# Designing a nanobody against RraB

The target is the ribonuclease E inhibitor RraB from Chitinophaga.

Target sequence: MTEKEVLIKKVVNEQLENIDGIISILGKKGKTEGSELLLLFYFFSSEENKLKVLENRLLNLGFTEEDLYEDEGDFSLDIEYETRFSKKSIVDIITTVSTLCVELDVEFDGWEAEV

Starting nanobody (each chain is numbered sequentially): QVQLVESGGGLVQAGGSLRLSCAASGRDFSRSPMGWFRQAQGKEREFVATIRWRGSRTYYTNSVKGRFTISRDDATNTVYLQMNSLKPEDTAIYYCAADDNPNSFLAGEEELYDYWGQGTQVTVSS

Co-folded model of the target and the binder:
């Protein structure tokens, strides 16, 4: 396994640490397989150009509602992704996002699901 | 030893304002969602407001939107709840809470918050 692949796995594992808890709560809130699910993603970097590249890549993948802004000496990108509720769908998109963050040297600052 | 300590509660007339503060210590909360929940006598604790650490993204229960404002000061590890246009139905014990998992989040979901304060009473008279 390459150094990059190891780092991607590390980021994925961190971002999915509480995935079963999240799935359980969504189920209690009435989400079932195939329900609509809105995911929000948060990124930051000291270099705005890295976030602009990430933004364009994510928009091409169907992400929407992008907001790129400066905050206390860093730059942040907030962006949304609509999907159908399933653990597989969430894991797949988190893996894709994590891979892009490692490739572009951008910090993946967390994600959330909207109920 | 993590501590969340609320202050600023009290008695106020309907239409009045209060500002709650929550001082956090014992760990780095700069990457933790922080928020407020409340419990009226005889009712289940309910979500009021939460704030994400970066970008100051905020979430509110519908009954307080436009009246309450959550904010945070990371330099002092403090979260605030500015409560305006208070109503008798806002009467409750208000709890400060913090989520220990900075990577994934569901705003307003009580079971995701790992740390809790002891609460401060807010009483709104008619």
């Amino acid at each position: 396994m390459t150094e990059k692949e190891v780092l991607i796995k590390k980021v994925v594992n961190e971002q999915l640490e509480n995935i079963d808890g999240i799935i359980s709560i969504l189920g209690k809130k009435g989400k079932t397989e195939g329900s609509e699910l809105l995911l929000l993603f948060y990124f930051f970097s000291s270099e705005e150009n890295k976030l602009k590249v990430l933004e364009n890549r994510l928009l091409n993948l169907g992400f929407t509602e992008e907001d790129l802004y400066e905050d206390e000496g860093d730059f942040s990108l907030d962006i949304e992704y609509e999907t159908r509720f399933s653990k597989k769908s969430i894991v797949d998109i988190i893996t894709t996002v994590s891979t892009l963050c490692v490739e572009l040297d951008v910090e993946f600052d967390g994600w959330e699901a909207e109920v | 030893q993590v501590q969340l300590v609320e202050s600023g509660g009290g008695l106020v007339q309907a239409g009045g304002s209060l500002r709650l503060s929550c001082a956090a210590s014992g760990r780095d909360f700069s990457r933790s969602p922080m928020g407020w929940f409340r419990q009226a006598q005889g009712k289940e604790r309910e979500f009021v407001a939460t704030i994400r650490w970066r970008g100051s993204r905020t979430y509110y229960t519908n009954s307080v939107k436009g009246r309450f404002t959550i904010s945070r000061d990371d330099a002092t590890n403090t979260v605030y709840l500015q409560m305006n246009s208070l109503k008798p139905e806002d009467t409750a014990i208000y709890y400060c809470a913090a989520d220990d998992n900075p990577n994934s989040f569901l705003a307003g979901e009580e079971e995701l918050y790992d740390y809790w304060g002891q609460g401060t009473q807010v009483t709104v008279s008619s």

All structures and effects on binding were computed rather than measured, and may be mistaken.

## 1. R52G and L112F

Together, R52G in CDR2 and L112F in CDR3 were predicted to destabilize the complex greatly. Binder R52 had rested on target Y42 and formed a salt bridge with target D109, while binder L112 had touched the target's helical I22 and I25. The new design could not be placed reliably on the target, leaving the cause uncertain.

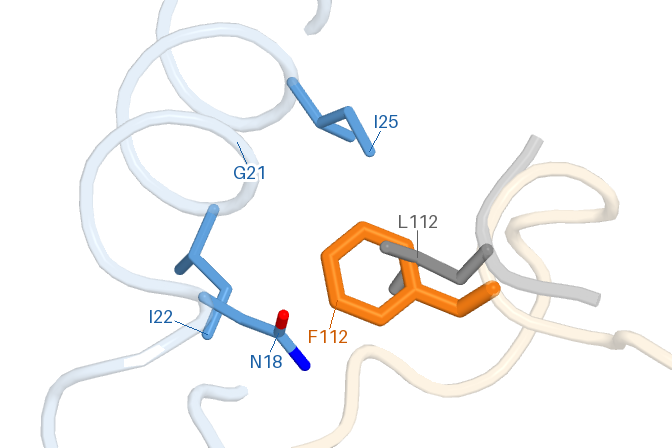
L112F near target I22 and I25, with the old side chain gray, the new one orange and target residues blue. Each close-up shows one of several predicted models, with close polar atoms joined by dashes; some don't hold up in repeat predictions, and the text doesn't count them.

## 2. N101P and F105W

The CDR3 substitutions N101P and F105W left predicted stability about the same. Binder N101 had only grazed target N18, and proline made no lasting contact. Like phenylalanine, W105 lay against target E112 and formed backbone hydrogen bonds with target W111 and A113, which a larger ring could not add to.

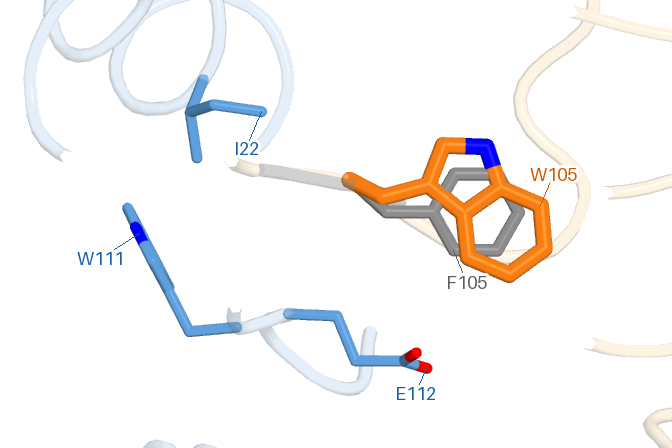
F105W beside target W111 and E112.

## 3. L112M and D114N

L112M with D114N, both in CDR3, was predicted to stabilize the complex and became the running best. The flexible methionine kept leucine's contact with target I22 but lost I25, and binder position 114 made no steady contact before or after. These contacts do not explain the gain.

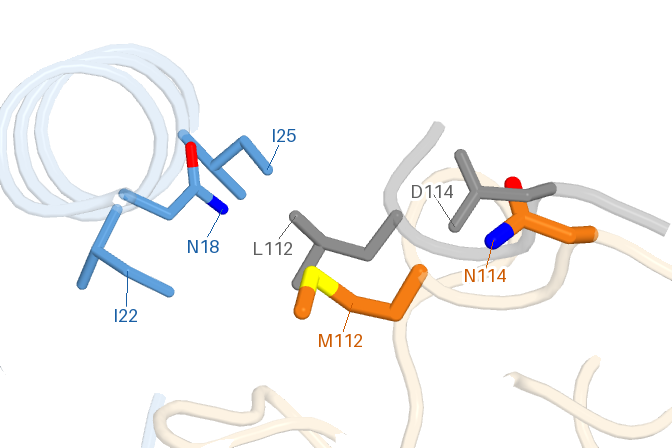
L112M and D114N, with target N18, I22 and I25.

## 4. S104G

Predicted stability barely moved with S104G in CDR3, which was not kept. Serine had packed against target I22 and W111, whereas glycine made backbone hydrogen bonds to target N18 and W111. With neighboring contacts also shifting, gains and losses may have canceled.

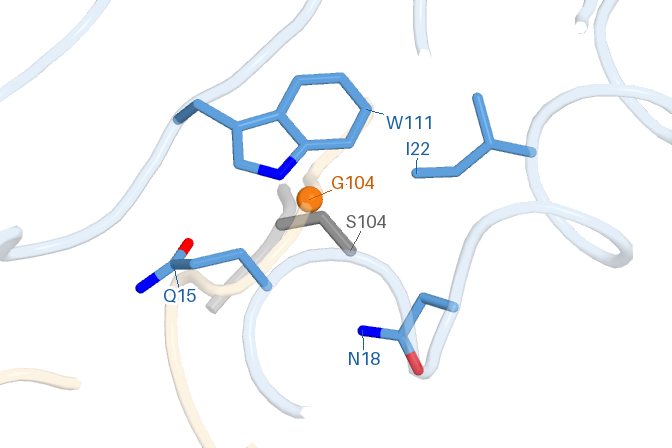
S104G among target N18, I22 and W111.

## 5. E109R

E109R in CDR3 was predicted to destabilize the complex severely. The binder's glutamate had formed a salt bridge with target K29. Arginine still lay against target I25 and K29, but put a positive charge beside the lysine, probably turning attraction into repulsion.

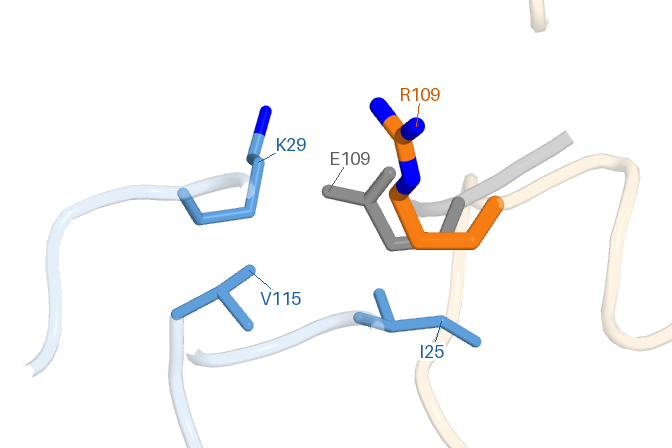
E109R next to target I25 and K29.

## 6. L106I

The CDR3 substitution L106I was predicted to stabilize the complex and joined the running best. Leucine had touched target I22, I25 and A113, while isoleucine touched I22, I25, L26 and V115. Branching nearer the backbone may fit this hydrophobic patch between helix and strand more snugly.

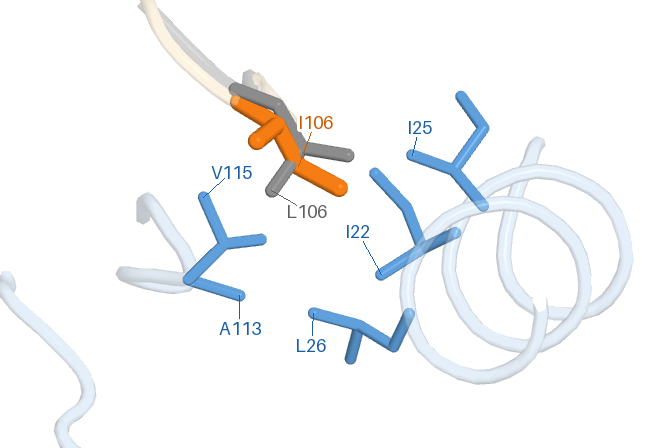
L106I among target I22, I25, L26, A113 and V115.

## 7. R57Y and N103R

Combining R57Y in CDR2 with N103R in CDR3 was predicted to destabilize the complex. Binder Y57 exchanged arginine's hydrogen bond to target Y42 for bonds to target Y69 and D78. Binder R103 gave up asparagine's hydrogen bonds to target E14 and Q15 and paired with target D109, which binder R52 released. The arginines may have competed for that aspartate.

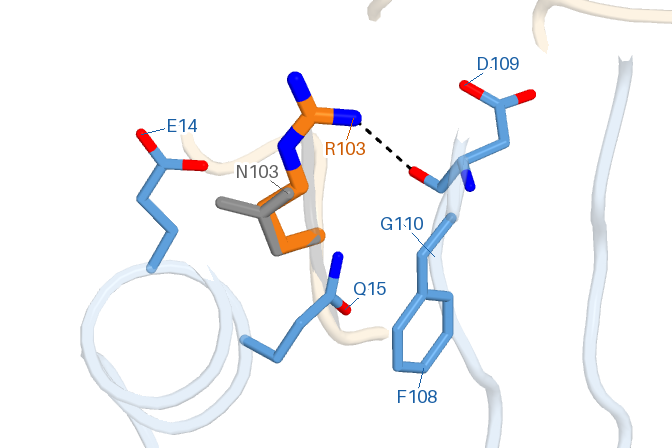
N103R near target E14, Q15 and D109.

## 8. F105S and A107I

F105S and A107I in CDR3 were together predicted to stabilize the complex, and both were carried forward. Binder S105 preserved the backbone bonds to target W111 and A113. Where alanine had only brushed target E112, binder I107 packed against target L40 and E112 and formed a backbone bond with A113. The smaller residue may have made room for the larger along this strand.

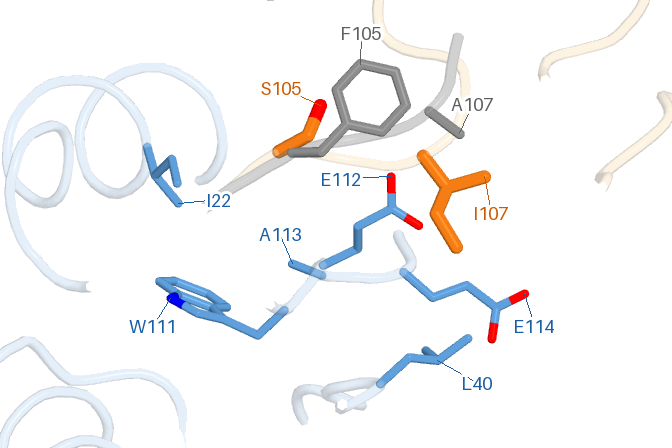
F105S and A107I with target L40, W111, E112 and A113.

## 9. Y59L and S104I

A large destabilization was predicted for Y59L in CDR2 with S104I in CDR3. Tyrosine had touched target L40 and hydrogen-bonded to target Y42, whereas the shorter leucine held neither. Binder I104 added contacts with target Q15 and I22 to serine's W111, but its bulk may have disturbed neighboring N103, which lost its hydrogen bond to Q15.

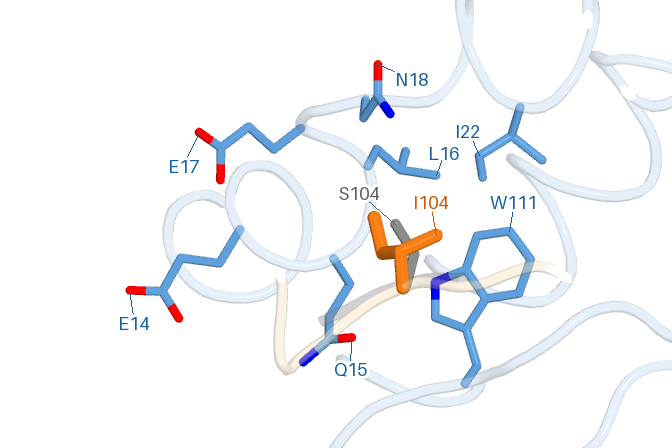
S104I among target Q15, I22 and W111.

## 10. R52N and S105F

R52N with S105F was predicted to destabilize the complex sharply. Binder R52 had packed on target Y42, bonded to the backbone of target D109 and paired with target E112. Short, neutral asparagine hardly reached D109. Binder F105 kept serine's backbone bonds but not its E112 contact, so either substitution could have contributed.

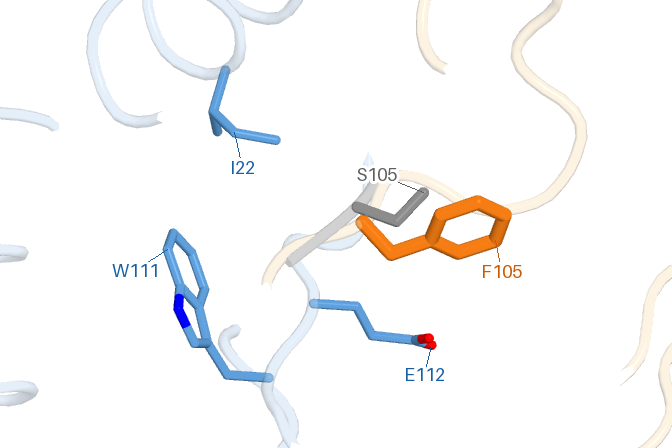
S105F beside target W111 and E112.

## 11. S105F and I106L

Restoring the original residues through S105F and I106L was predicted to destabilize the complex greatly. Both retained their predecessors' contacts, but binder Y59 and I107 lost target L40. This fits the idea that phenylalanine crowds I107, although leucine had already fared worse than isoleucine in design 6.

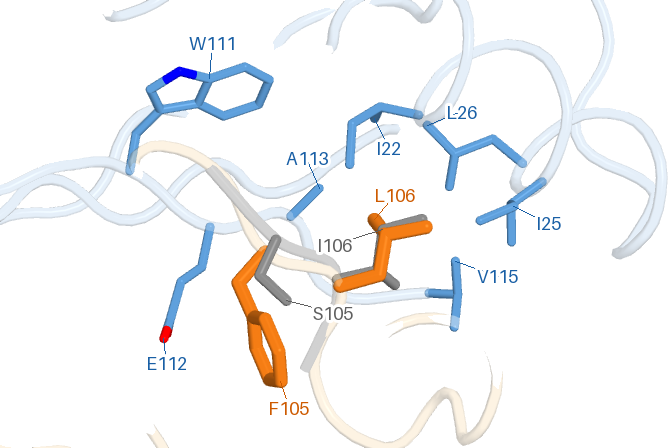
I106L and S105F with target I22, I25, L26, W111 and E112.

## 12. I106W and M112L

The pair I106W and M112L brought a large predicted destabilization. Binder W106 lost isoleucine's hold on target I22, I25 and L26 and merely skimmed target E112, suggesting that its rings were too big for the patch. Binder L112 touched target I25 in place of I22.

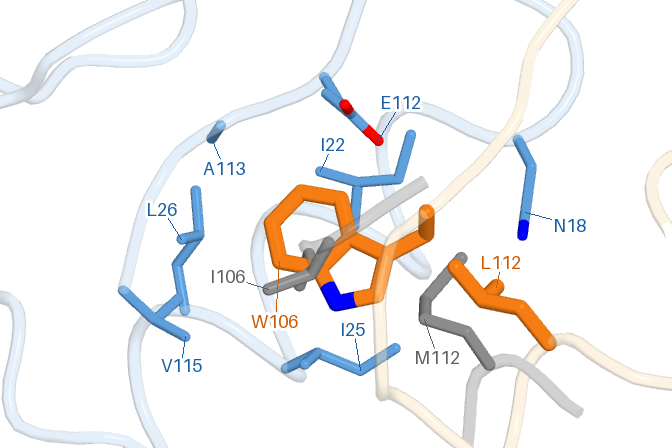
I106W and M112L near target I22, I25, L26 and E112.

## 13. S56H and E111L

S56H in CDR2 with E111L in CDR3 made little difference to predicted stability and was not retained. Binder position 56 only grazed the target with either residue. Binder L111 kept glutamate's contact with target I25 but lost its salt bridge to K28. That bridge may be dispensable, or a new one between binder R54 and target E107 may have compensated.

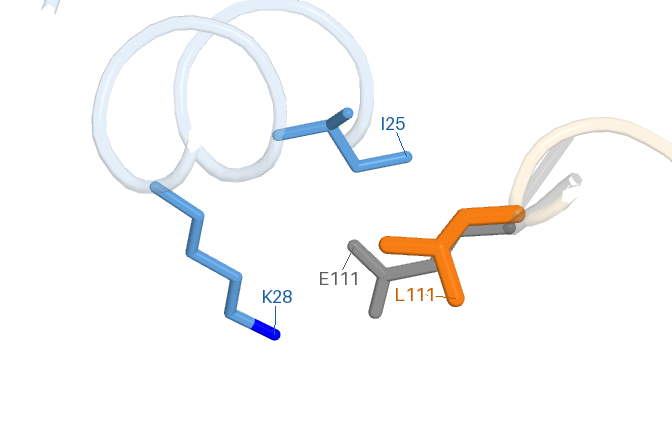
E111L beside target I25 and K28.

## 14. I106L and M112A

I106L and M112A together were predicted to destabilize the complex substantially. Binder L106 still touched target I22, I25 and L26, so any cost there probably lay in finer fit. Binder A112 lost methionine's contact with I22 and scarcely reached I25, perhaps leaving the helix poorly covered.

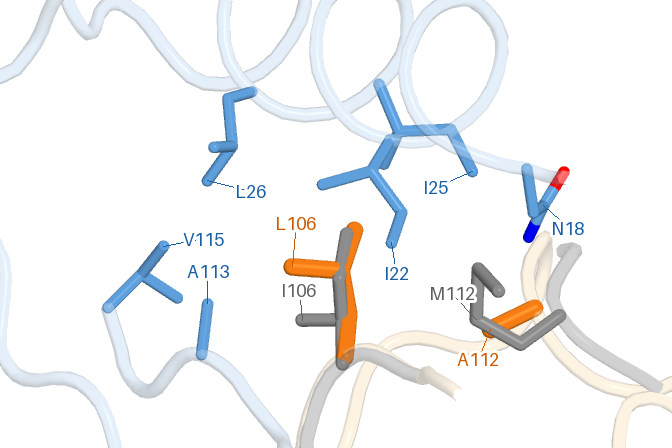
I106L and M112A with target I22, I25 and L26.

## 15. W53N and R57L

The CDR2 substitutions W53N and R57L were predicted to destabilize the complex. Binder N53 still hydrogen-bonded to target D109, but without tryptophan's packing. Binder L57 stayed on target Y42 but lost arginine's hydrogen bonds and its salt bridges to target D78 and D109. An uncharged side chain seemed poorly matched to this acidic surface.

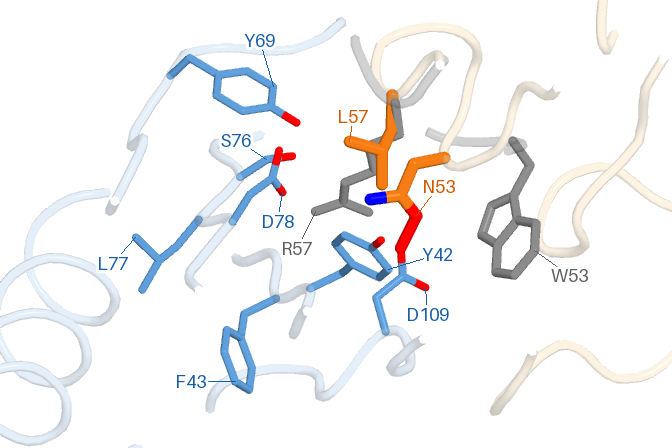
R57L and W53N near target Y42, D78 and D109.

## 16. P33I and S56G

P33I in CDR1 and S56G in CDR2 were predicted to stabilize the complex and entered the running best. Binder I33 just reached target E112, where proline had no steady contact, and G56 lost serine's faint touch on target Y69. Any benefit was probably indirect, as altered backbone flexibility may have let binder R31 and R57 form their new salt bridges to target D109 and D67, respectively.

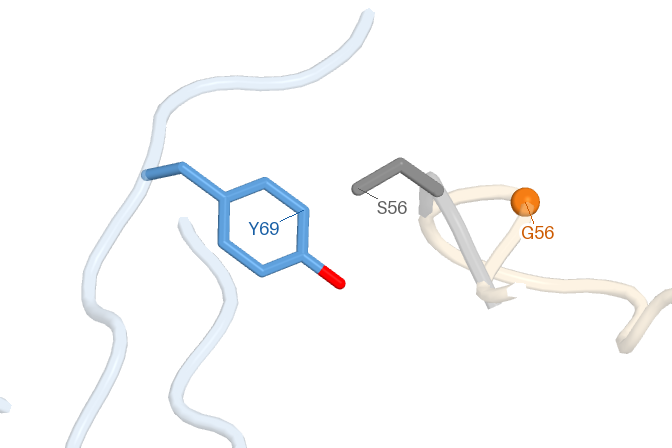
S56G near target Y69.

## 17. I106K

I106K was predicted to destabilize the complex strongly. The binder's lysine touched target L26, A113 and V115 but lost isoleucine's contacts with I22 and I25. Placing a charge in this hydrophobic patch was probably costly.

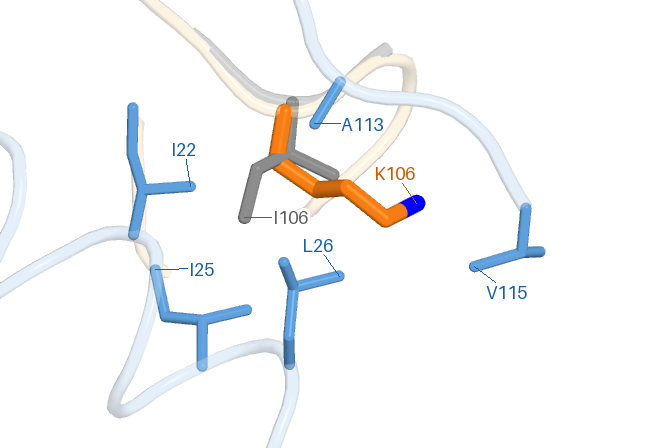
I106K among target I22, I25, L26, A113 and V115.

## What the predictions favor

Design 16 was the overall best, predicted to form a far more stable complex than the starting nanobody, with a confidently modelled interface. It carried P33I, S56G, F105S, L106I, A107I, L112M and D114N.

Final sequence: QVQLVESGGGLVQAGGSLRLSCAASGRDFSRSIMGWFRQAQGKEREFVATIRWRGGRTYYTNSVKGRFTISRDDATNTVYLQMNSLKPEDTAIYYCAADDNPNSSIIGEEEMYNYWGQGTQVTVSS

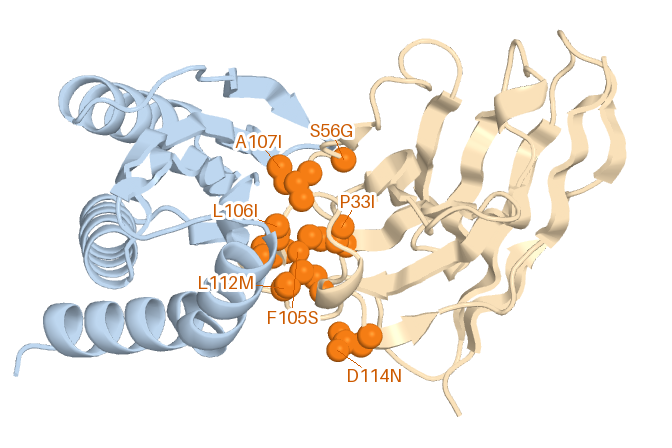
The final complex, with the target pale blue, the binder pale orange and side chains that differ from the start as orange spheres.

The predictions favor a CDR3 whose backbone pairs with the target strand at W111 and A113, with a small serine at binder position 105 alongside an isoleucine at 107 that reaches target L40. Isoleucine at binder 106 and methionine at 112 suit the hydrophobic helix face around target I22. Binder N103 supplies hydrogen bonds to target E14 and Q15, and binder 109 is best kept acidic opposite target K29.

Facing the target's acidic sheet, the favored design keeps binder R31, R52, R54 and R57, with W53 against target D109 and Y59 against target L40 and Y42, though none of these was tested alone.

The clearest things to avoid are positive charges at binder 106 and 109. Evidence from paired substitutions also argues against tryptophan at 106, phenylalanine at 105 alongside I107, alanine at 112, and replacing R52 or R57.